# Fitting a nanobody to a CENP-V/GFA domain protein

The target, a CENP-V/GFA domain-containing protein from Pseudomonadota: MEGRCTCGEIRYRLTAAPLFVHCCHCTWCQRETGSAFALNALIETAHVEILSGRPETVATPSASGKGQNIARCPACRVALFSHYAGAGHRMAFVRVGTLDDPAACPPDIHIFTTTKQPWVTLDGRVPVMPDYYRRSEHWPAESLTRFQALRAAPA

The starting binder, a nanobody: EVQLVESGGGLVQPGGSLRLSCAASGRISSDGNMAWYRQAPGKGRELVAGIWGIRMTKYADSVKGRFTISRDNAKNTLYLQMNSLRPEDTAVYYCAAADDDDGFGIGEEEEDYSYWGQGTLVTVSS

Backbone model:
Amino acid sequence: MEGRCTCGEIRYRLTAAPLFVHCCHCTWCQRETGSAFALNALIETAHVEILSGRPETVATPSASGKGQNIARCPACRVALFSHYAGAGHRMAFVRVGTLDDPAACPPDIHIFTTTKQPWVTLDGRVPVMPDYYRRSEHWPAESLTRFQALRAAPA
Amino acid sequence: EVQLVESGGGLVQPGGSLRLSCAASGRISSDGNMAWYRQAPGKGRELVAGIWGIRMTKYADSVKGRFTISRDNAKNTLYLQMNSLRPEDTAVYYCAAADDDDGFGIGEEEEDYSYWGQGTLVTVSS
Repeated sequence: MEGRCTCGEIRYRLTAAPLFVHCCHCTWCQRETGSAFALNALIETAHVEILSGRPETVATPSASGKGQNIARCPACRVALFSHYAGAGHRMAFVRVGTLDDPAACPPDIHIFTTTKQPWVTLDGRVPVMPDYYRRSEHWPAESLTRFQALRAAPA
Repeated sequence: EVQLVESGGGLVQPGGSLRLSCAASGRISSDGNMAWYRQAPGKGRELVAGIWGIRMTKYADSVKGRFTISRDNAKNTLYLQMNSLRPEDTAVYYCAAADDDDGFGIGEEEEDYSYWGQGTLVTVSS
């Protein structure tokens, strides 16, 4: 899976399948994207390979108050992926809309739907959570195994 | 090194209230993830409430509207206000804190917490 910013200066590749895909309807995600939600593919940072260009890290306030580091194209400013402070530099939240084929990463779950825009209709194919959820109840076994391996690795 | 000490447990009648405290010593960030867990006899340990970063809180469905988690950063203390207590709330209550450098998870799983207190018993019985 390859992706890019709008101007093409930054190109990247996912070297494994995403662990899980979040569609987050919280108002912080709405503001950050200027859209009805943020669609993020969760993946180990080691599986996000920069093919060209150098993303610029921009520290940004987050819903938790801990902040996030958003990797943006320094020219066109498109957000490509994030790391949340205190949540792990080793896990990336990749903006699905920046993939060359974003249809390859449909949401696995909808979260924070208490603030979902009312005109967005969900088709019921995946879990819809008013707030957050437990990985152990929703992630496939392969993704849980990869997550445990990430936790066990030296920093 | 972080040490967590719970207090405030005891015997209370159904419908009563208790306030649990968890005094933290050592290095806990003012925005670190902290939580209350409980374990009833013969059952696994379950999340009761979590405070996630500075402004996000999470509650088990069984306690929503009855319990309130809060944090006093000046006293380095986590609280659980428990109202309208029921016999099924009887359990040992544990305070938990994430390691700021751990960087894994967002506090939704027991394994996301590195530091644990010894627990305080709450018994709800007539």

The nanobody's CDR1 and CDR2 loops meet the target loop running from Ser62 to Lys66. Its acidic CDR3 lies along target Tyr132 to Ser136, a stretch that includes Arg134 and Arg135, and reaches a helix bearing Phe147, Leu150 and Arg151. Numbering is sequential along each chain and follows no antibody scheme.

All structures and binding effects here are predicted by computation; none is measured. Each trial makes replacements in the parent, the best design so far.

## The target's Lys66 loop and arginine patch

Trial 1. If the parent acquires D31L and D112E, which way does binding move?

Prediction: Sharply downward, most likely. In the parent, binder Asp31 rests against target Lys66, and binder Asp112 forms a salt bridge with target Arg135. The variant cannot be placed reliably on the target. Leucine removes a charge and glutamate extends one, but no contacts show which matters.

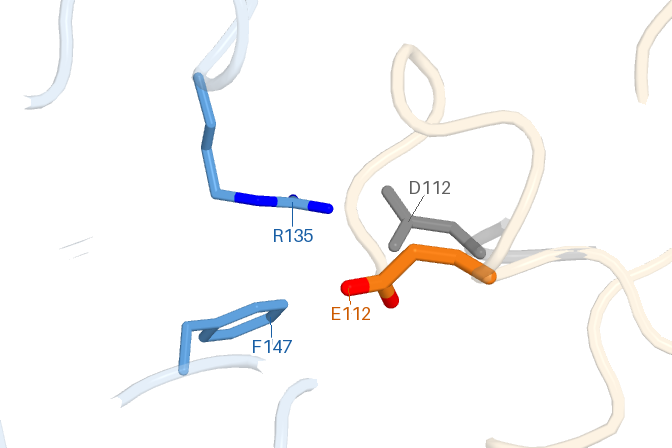
D112E near target Arg135 and Phe147, with the variant laid onto the parent's pose, the old side chain gray, the new one orange and target residues blue. Throughout, dashed lines are the polar contacts of just the one model drawn; the description keeps to bonds found in a majority of the models.

Trial 2. Does the G32A, G53P, R55L, G105A variant retain less predicted affinity than the parent?

Prediction: Yes, it retains less. Binder Arg55 lies against target Trp28 and hydrogen-bonds to the backbone of Ser62 and Ala63. Leucine's side chain cannot make those bonds and meets target Phe112 and Tyr132 instead. Binder Pro53 touches target Ser64, while the new alanines contribute little contact. The pose shifts, and binder Asn33 and Ile54 lose their hydrogen bonds to the target loop, suggesting that a loosened loop is the cost.

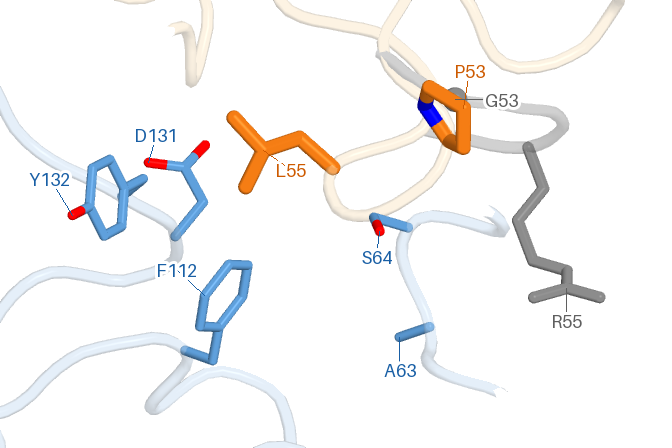
R55L and G53P near target Ala63, Ser64, Phe112 and Tyr132, with the parent laid onto the new pose.

Trial 3. What do F104V and E108R mean for target engagement?

Prediction: Probably weaker engagement. Binder Phe104 contacts target Arg90, Phe147, Leu150 and Arg151; the smaller valine keeps Phe147 and turns to Leu42 and Phe93. Binder Glu108 pairs with target Arg135, whereas arginine touches only Tyr132. Losing that salt bridge may hurt in this parent, though the replacements are not tested separately.

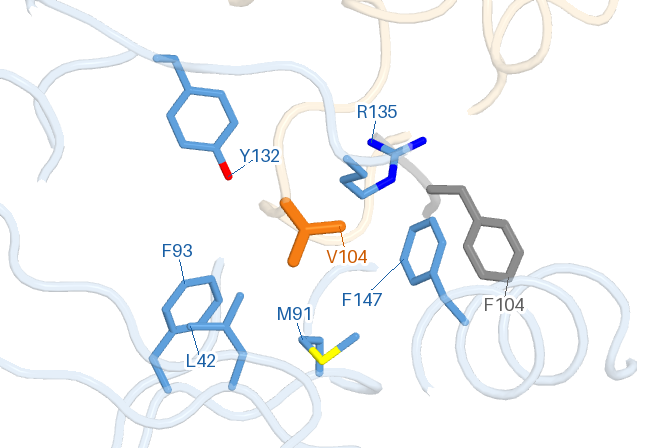
F104V among target Leu42, Phe93, Arg135 and Phe147, with the parent laid onto the new pose.

Trial 4. Consider N33L with D112E. Does the pair raise, lower or preserve binding?

Prediction: It lowers binding greatly. Leucine cannot reproduce the side-chain hydrogen bonding of binder Asn33, which engages target Lys66, and no dependable pose emerges. D112E again lengthens the acid facing target Arg135. Its recurrence from trial 1 makes it suspect, but each time it accompanies a change beside target Lys66.

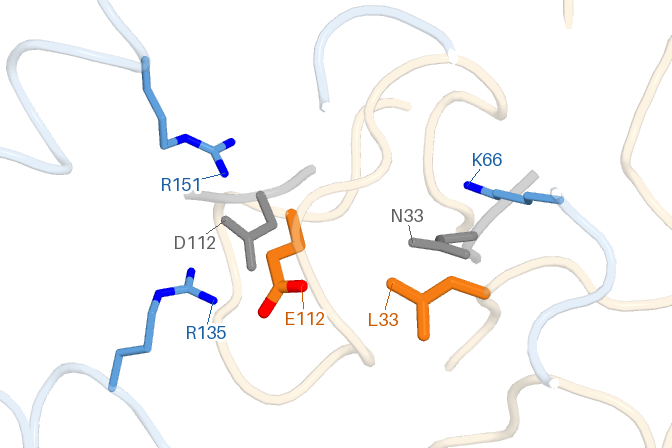
D112E and N33L with target Lys66, Arg135 and Arg151.

## CDR3 and the target's Phe147 helix

Trial 5. Suppose the parent takes on F104I, E109D and E111D. Where does binding go?

Prediction: Probably nowhere; it stays about flat. Binder Ile104 keeps a hydrophobic contact with target Phe147 and adds Met91, while leaving Arg90, Leu150 and Arg151. The shorter acids still reach: binder Asp109 pairs with target Arg134 and Arg135, and binder Asp111 with target Arg135 and Arg151. Preserved chemistry plausibly explains the even result.

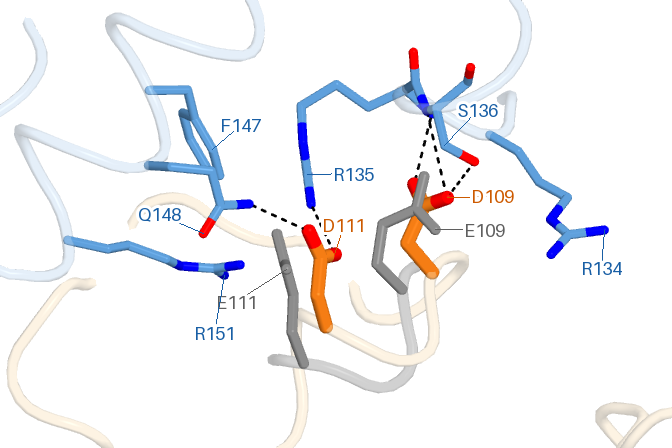
E109D and E111D with target Arg134, Arg135, Ser136, Gln148 and Arg151.

Trial 6. Is the G103I, E109D variant expected to hold less affinity than the parent?

Prediction: No, it holds more. Binder Gly103 only grazes the target, but isoleucine settles against target Arg90, Met91, Phe147 and Leu150. Neighboring binder Phe104 trades target Leu150 for Leu42, Phe93 and Arg135. Binder Asp109 keeps glutamate's hydrogen bonds and moves its salt bridge from target Arg134 to Arg135. Added hydrophobic burial is a likely explanation, although G103I is not isolated. Both replacements carry forward.

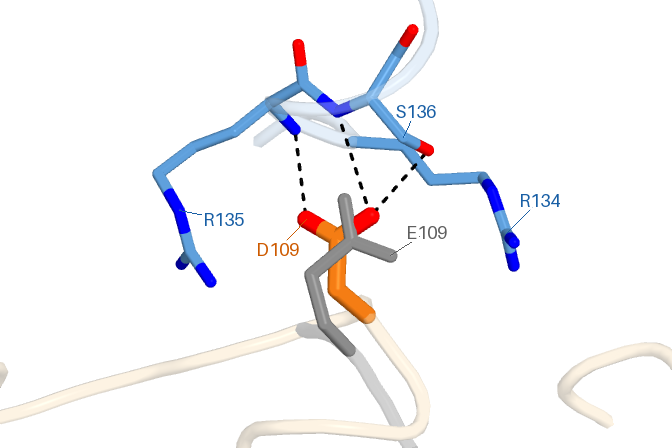
E109D beside target Arg134, Arg135 and Ser136.

Trial 7. How do D31W, D102T, E111Y and D112Q affect engagement?

Prediction: It probably becomes far weaker. Binder Glu111 and Asp112 form salt bridges with target Arg135, the latter also with Arg151; tyrosine and glutamine cannot. Tryptophan adds bulk beside target Lys66, and threonine replaces an acid making little contact. The variant has no trustworthy pose, so lost attraction to the basic surface is only an inference.

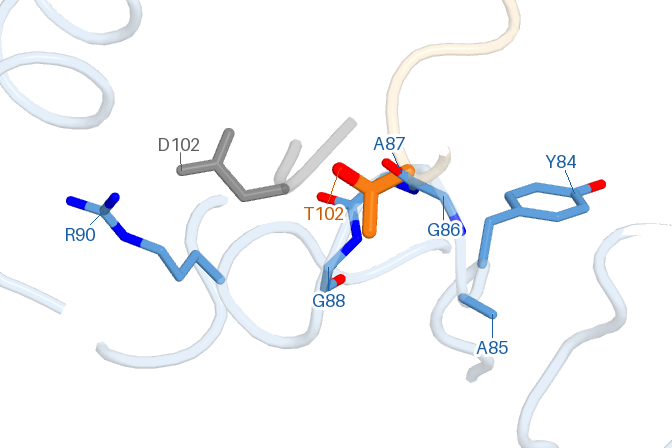
D102T near target Gly86, Ala87, Gly88 and Arg90, with the variant laid onto the parent's pose.

Trial 8. Take R55H, D101E, I103F and G105K. Do they raise, lower or preserve binding?

Prediction: They lower it steeply. Binder His55 merely brushes the target loop to which arginine hydrogen-bonds, and binder Glu101 loses aspartate's salt bridge with target Lys66. Binder Phe103 still reaches the target helix but leaves Met91. Binder Lys105 touches target Tyr84, giving up glycine's backbone bond to Lys66. Together these changes suggest a poorer hold on the target loop.

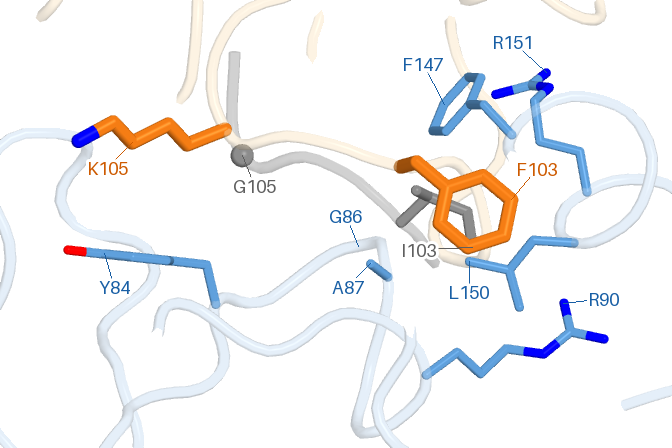
I103F and G105K with target Tyr84, Arg90, Phe147, Leu150 and Arg151.

Trial 9. If R55N, I103L, F104S and D109E enter the parent, in which direction does binding move?

Prediction: Downward, most likely. Binder Asn55 makes no lasting contact. Binder Ser104 bonds to the backbone of target Gly86 but gives up phenylalanine's contacts, including Leu42, Phe93, Trp139 and Phe147. Binder Leu103 stays on the helix, and binder Glu109 pairs with target Arg134 again. The losses at binder positions 55 and 104 seem the likelier causes.

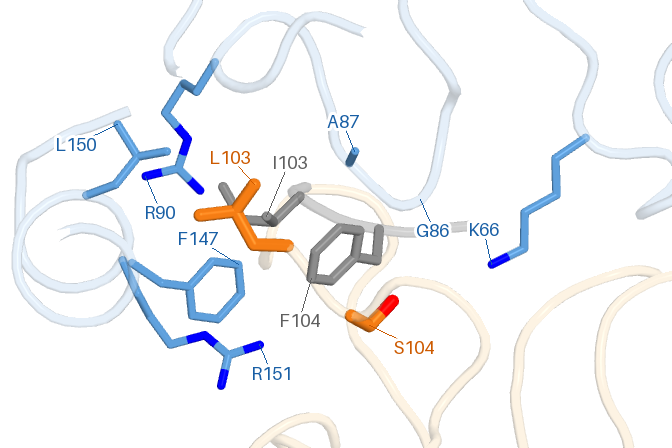
I103L and F104S with target Gly86, Ala87, Arg90, Phe147 and Arg151.

## Around target Asp131, Tyr132 and Lys66

Trial 10. Does the K58Q, D100Y, E111Q variant keep less predicted affinity than the parent?

Prediction: Yes, far less. Binder Lys58 pairs with target Asp131, and binder Glu111 with target Arg135; neutral glutamine supports neither salt bridge. Binder Asp100 has no regular partner, but replacing it further reduces CDR3's negative charge. With no reliable structure for the complex, these effects cannot be separated.

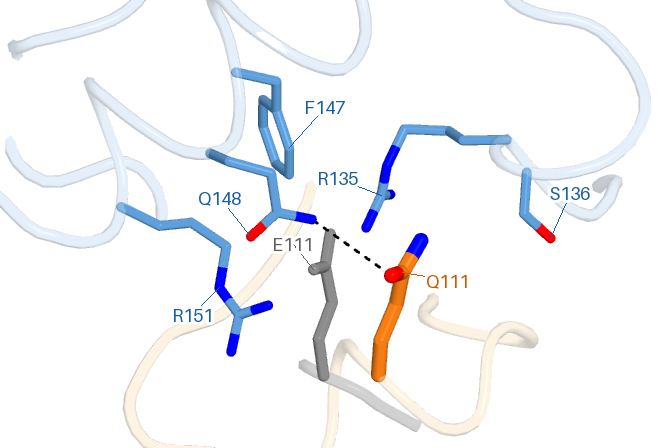
E111Q near target Arg135, Gln148 and Arg151.

Trial 11. What consequence do I106S and E108R have for engagement?

Prediction: Probably much weaker engagement. Binder Ile106 lies against target Phe112 and Tyr132, aromatic rings to which a small polar serine offers little. Binder Glu108 now sits near the like charge of target Asp131, so the parent's contacts give no clear reason for arginine to hurt. The variant finds no convincing pose, leaving the cause uncertain.

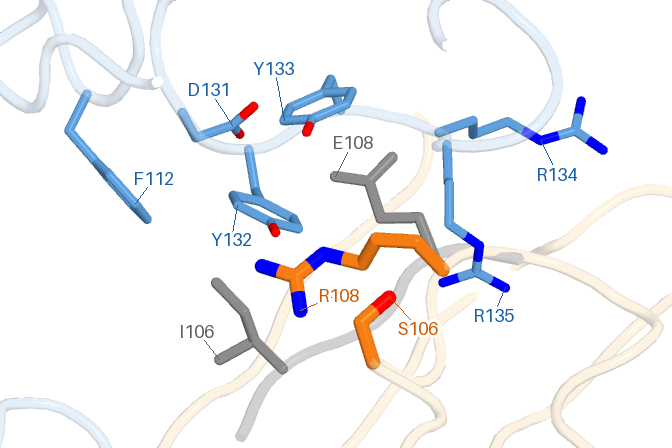
E108R and I106S with target Phe112, Asp131, Tyr132 and Tyr133.

Trial 12. Consider I54V, K58A, E108Y and D109S. Is binding raised, lowered or preserved?

Prediction: It is lowered. Binder Val54 keeps isoleucine's backbone bond to target Ser64. However, binder Ala58 loses target Asp131, binder Tyr108 only skims target Tyr132, and binder Ser109 gives up aspartate's salt bridge and hydrogen bonds at target Arg135 and Ser136. Binder Arg55 also loses bonds to the target loop. The combined loss of polar contacts may explain the decline.

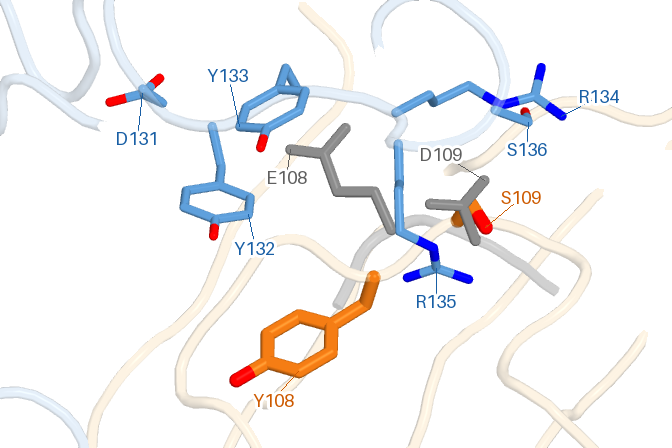
D109S and E108Y along target Asp131 to Ser136.

Trial 13. Should the parent acquire N33L, R55H and D101N, which way does binding go?

Prediction: Far downward, most likely. The original binder residues all hold the same target loop: Asn33 and Asp101 engage target Lys66 by hydrogen bond and salt bridge, and binder Arg55 bonds to the loop's backbone. The replacements plausibly undermine that grip together, though no credible pose is available to show it.

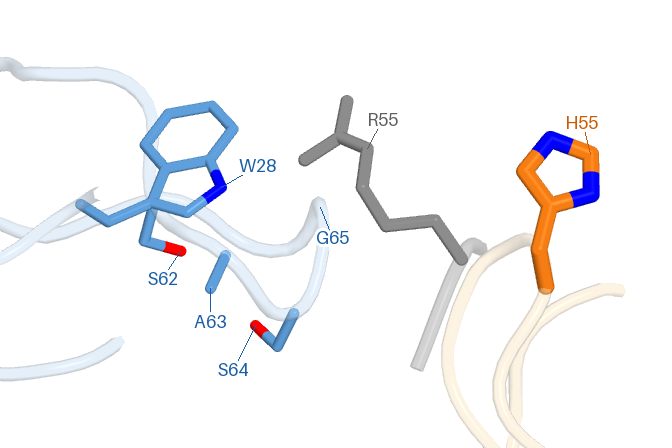
R55H with target Trp28, Ser62, Ala63 and Ser64.

## From target Asp131 to Trp139

Trial 14. Does the K58H, F104I, E108R variant retain less predicted affinity than the parent?

Prediction: No, it holds more. Binder His58 gives up lysine's salt bridge to target Asp131, while binder Arg108 takes it over and lies along target Tyr132 to Arg134. Binder Ile104 covers less than phenylalanine but keeps target Trp139 and Phe147. Turning repulsion into attraction at Asp131 may help, yet context seems to matter: E108R removes a salt bridge in trial 3 and accompanies I106S in trial 11, both with binder Lys58 still present. All three replacements carry forward.

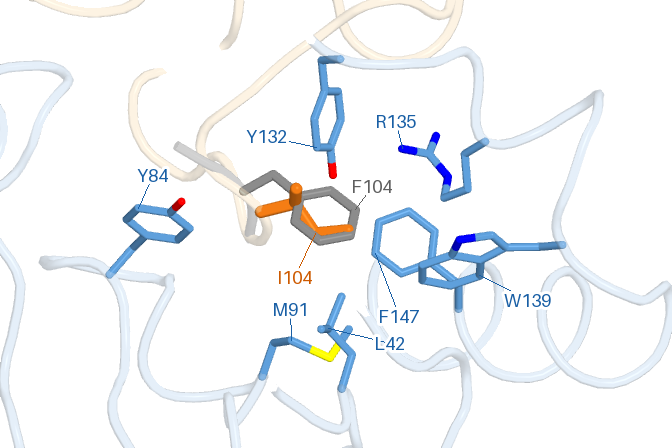
F104I among target Leu42, Met91, Trp139 and Phe147.

Trial 15. What do W52Y, G105I, I106N and E111D do to engagement?

Prediction: They probably strengthen it. Where glycine makes scant contact, binder Ile105 nestles against target Leu42, Trp139 and Phe147. Binder Ile104 leaves that Phe147 and bonds backbone to backbone with target Gly86 and Ala87. Binder Asn106 loses target Phe112 but keeps Tyr132 and hydrogen-bonds to the backbone of Tyr133, so a polar residue can fit here. Binder Tyr52 meets target Ser64 in place of Tyr132, and binder Asp111 pairs with target Arg151 as well as Arg135. A closer CDR3 fit is a reasonable inference, but the gain belongs to the set, and all four replacements are kept.

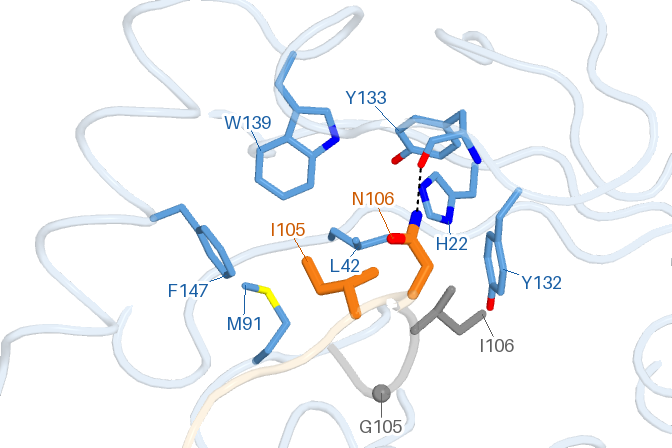
G105I and I106N with target Leu42, Tyr132, Tyr133, Trp139 and Phe147.

## The whole interface

The best design combines trials 6, 14 and 15. It has a confidently modelled interface and is predicted to bind far better than the start.

Its sequence: EVQLVESGGGLVQPGGSLRLSCAASGRISSDGNMAWYRQAPGKGRELVAGIYGIRMTHYADSVKGRFTISRDNAKNTLYLQMNSLRPEDTAVYYCAAADDDDIIINGRDEDDYSYWGQGTLVTVSS

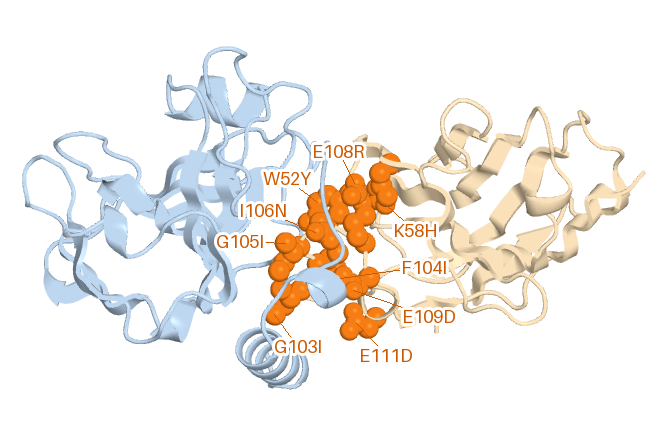
The final complex, with the target pale blue, the binder pale orange and side chains that differ from the start as orange spheres.

The predictions favor a hydrophobic stretch of CDR3 flanked by acids. Isoleucines at binder positions 103 and 105 cover the surface around target Phe147, while binder Ile104 contributes backbone bonds. Binder Asp102, Asp111 and Asp112 form salt bridges at target Arg135 or Arg151, and binder Asp109 hydrogen-bonds to target Arg135 and Ser136. Binder Asn106 and Arg108 follow the target's Tyr132 segment, with the arginine's positive charge suiting Asp131 in this setting.

At the target's Ser62 to Lys66 loop, the predictions favor keeping binder Asp31, Asn33 and Arg55 for polar contacts, along with the backbone bond from Ile54 and the packing of Met56. They disfavor variants that replace binder Arg55, put hydrophobic residues at 31 or 33, neutralize 109 or 111, or alter Asp101 or Asp112. Because every trial combines replacements, these preferences are firmer for the combinations than for any single residue.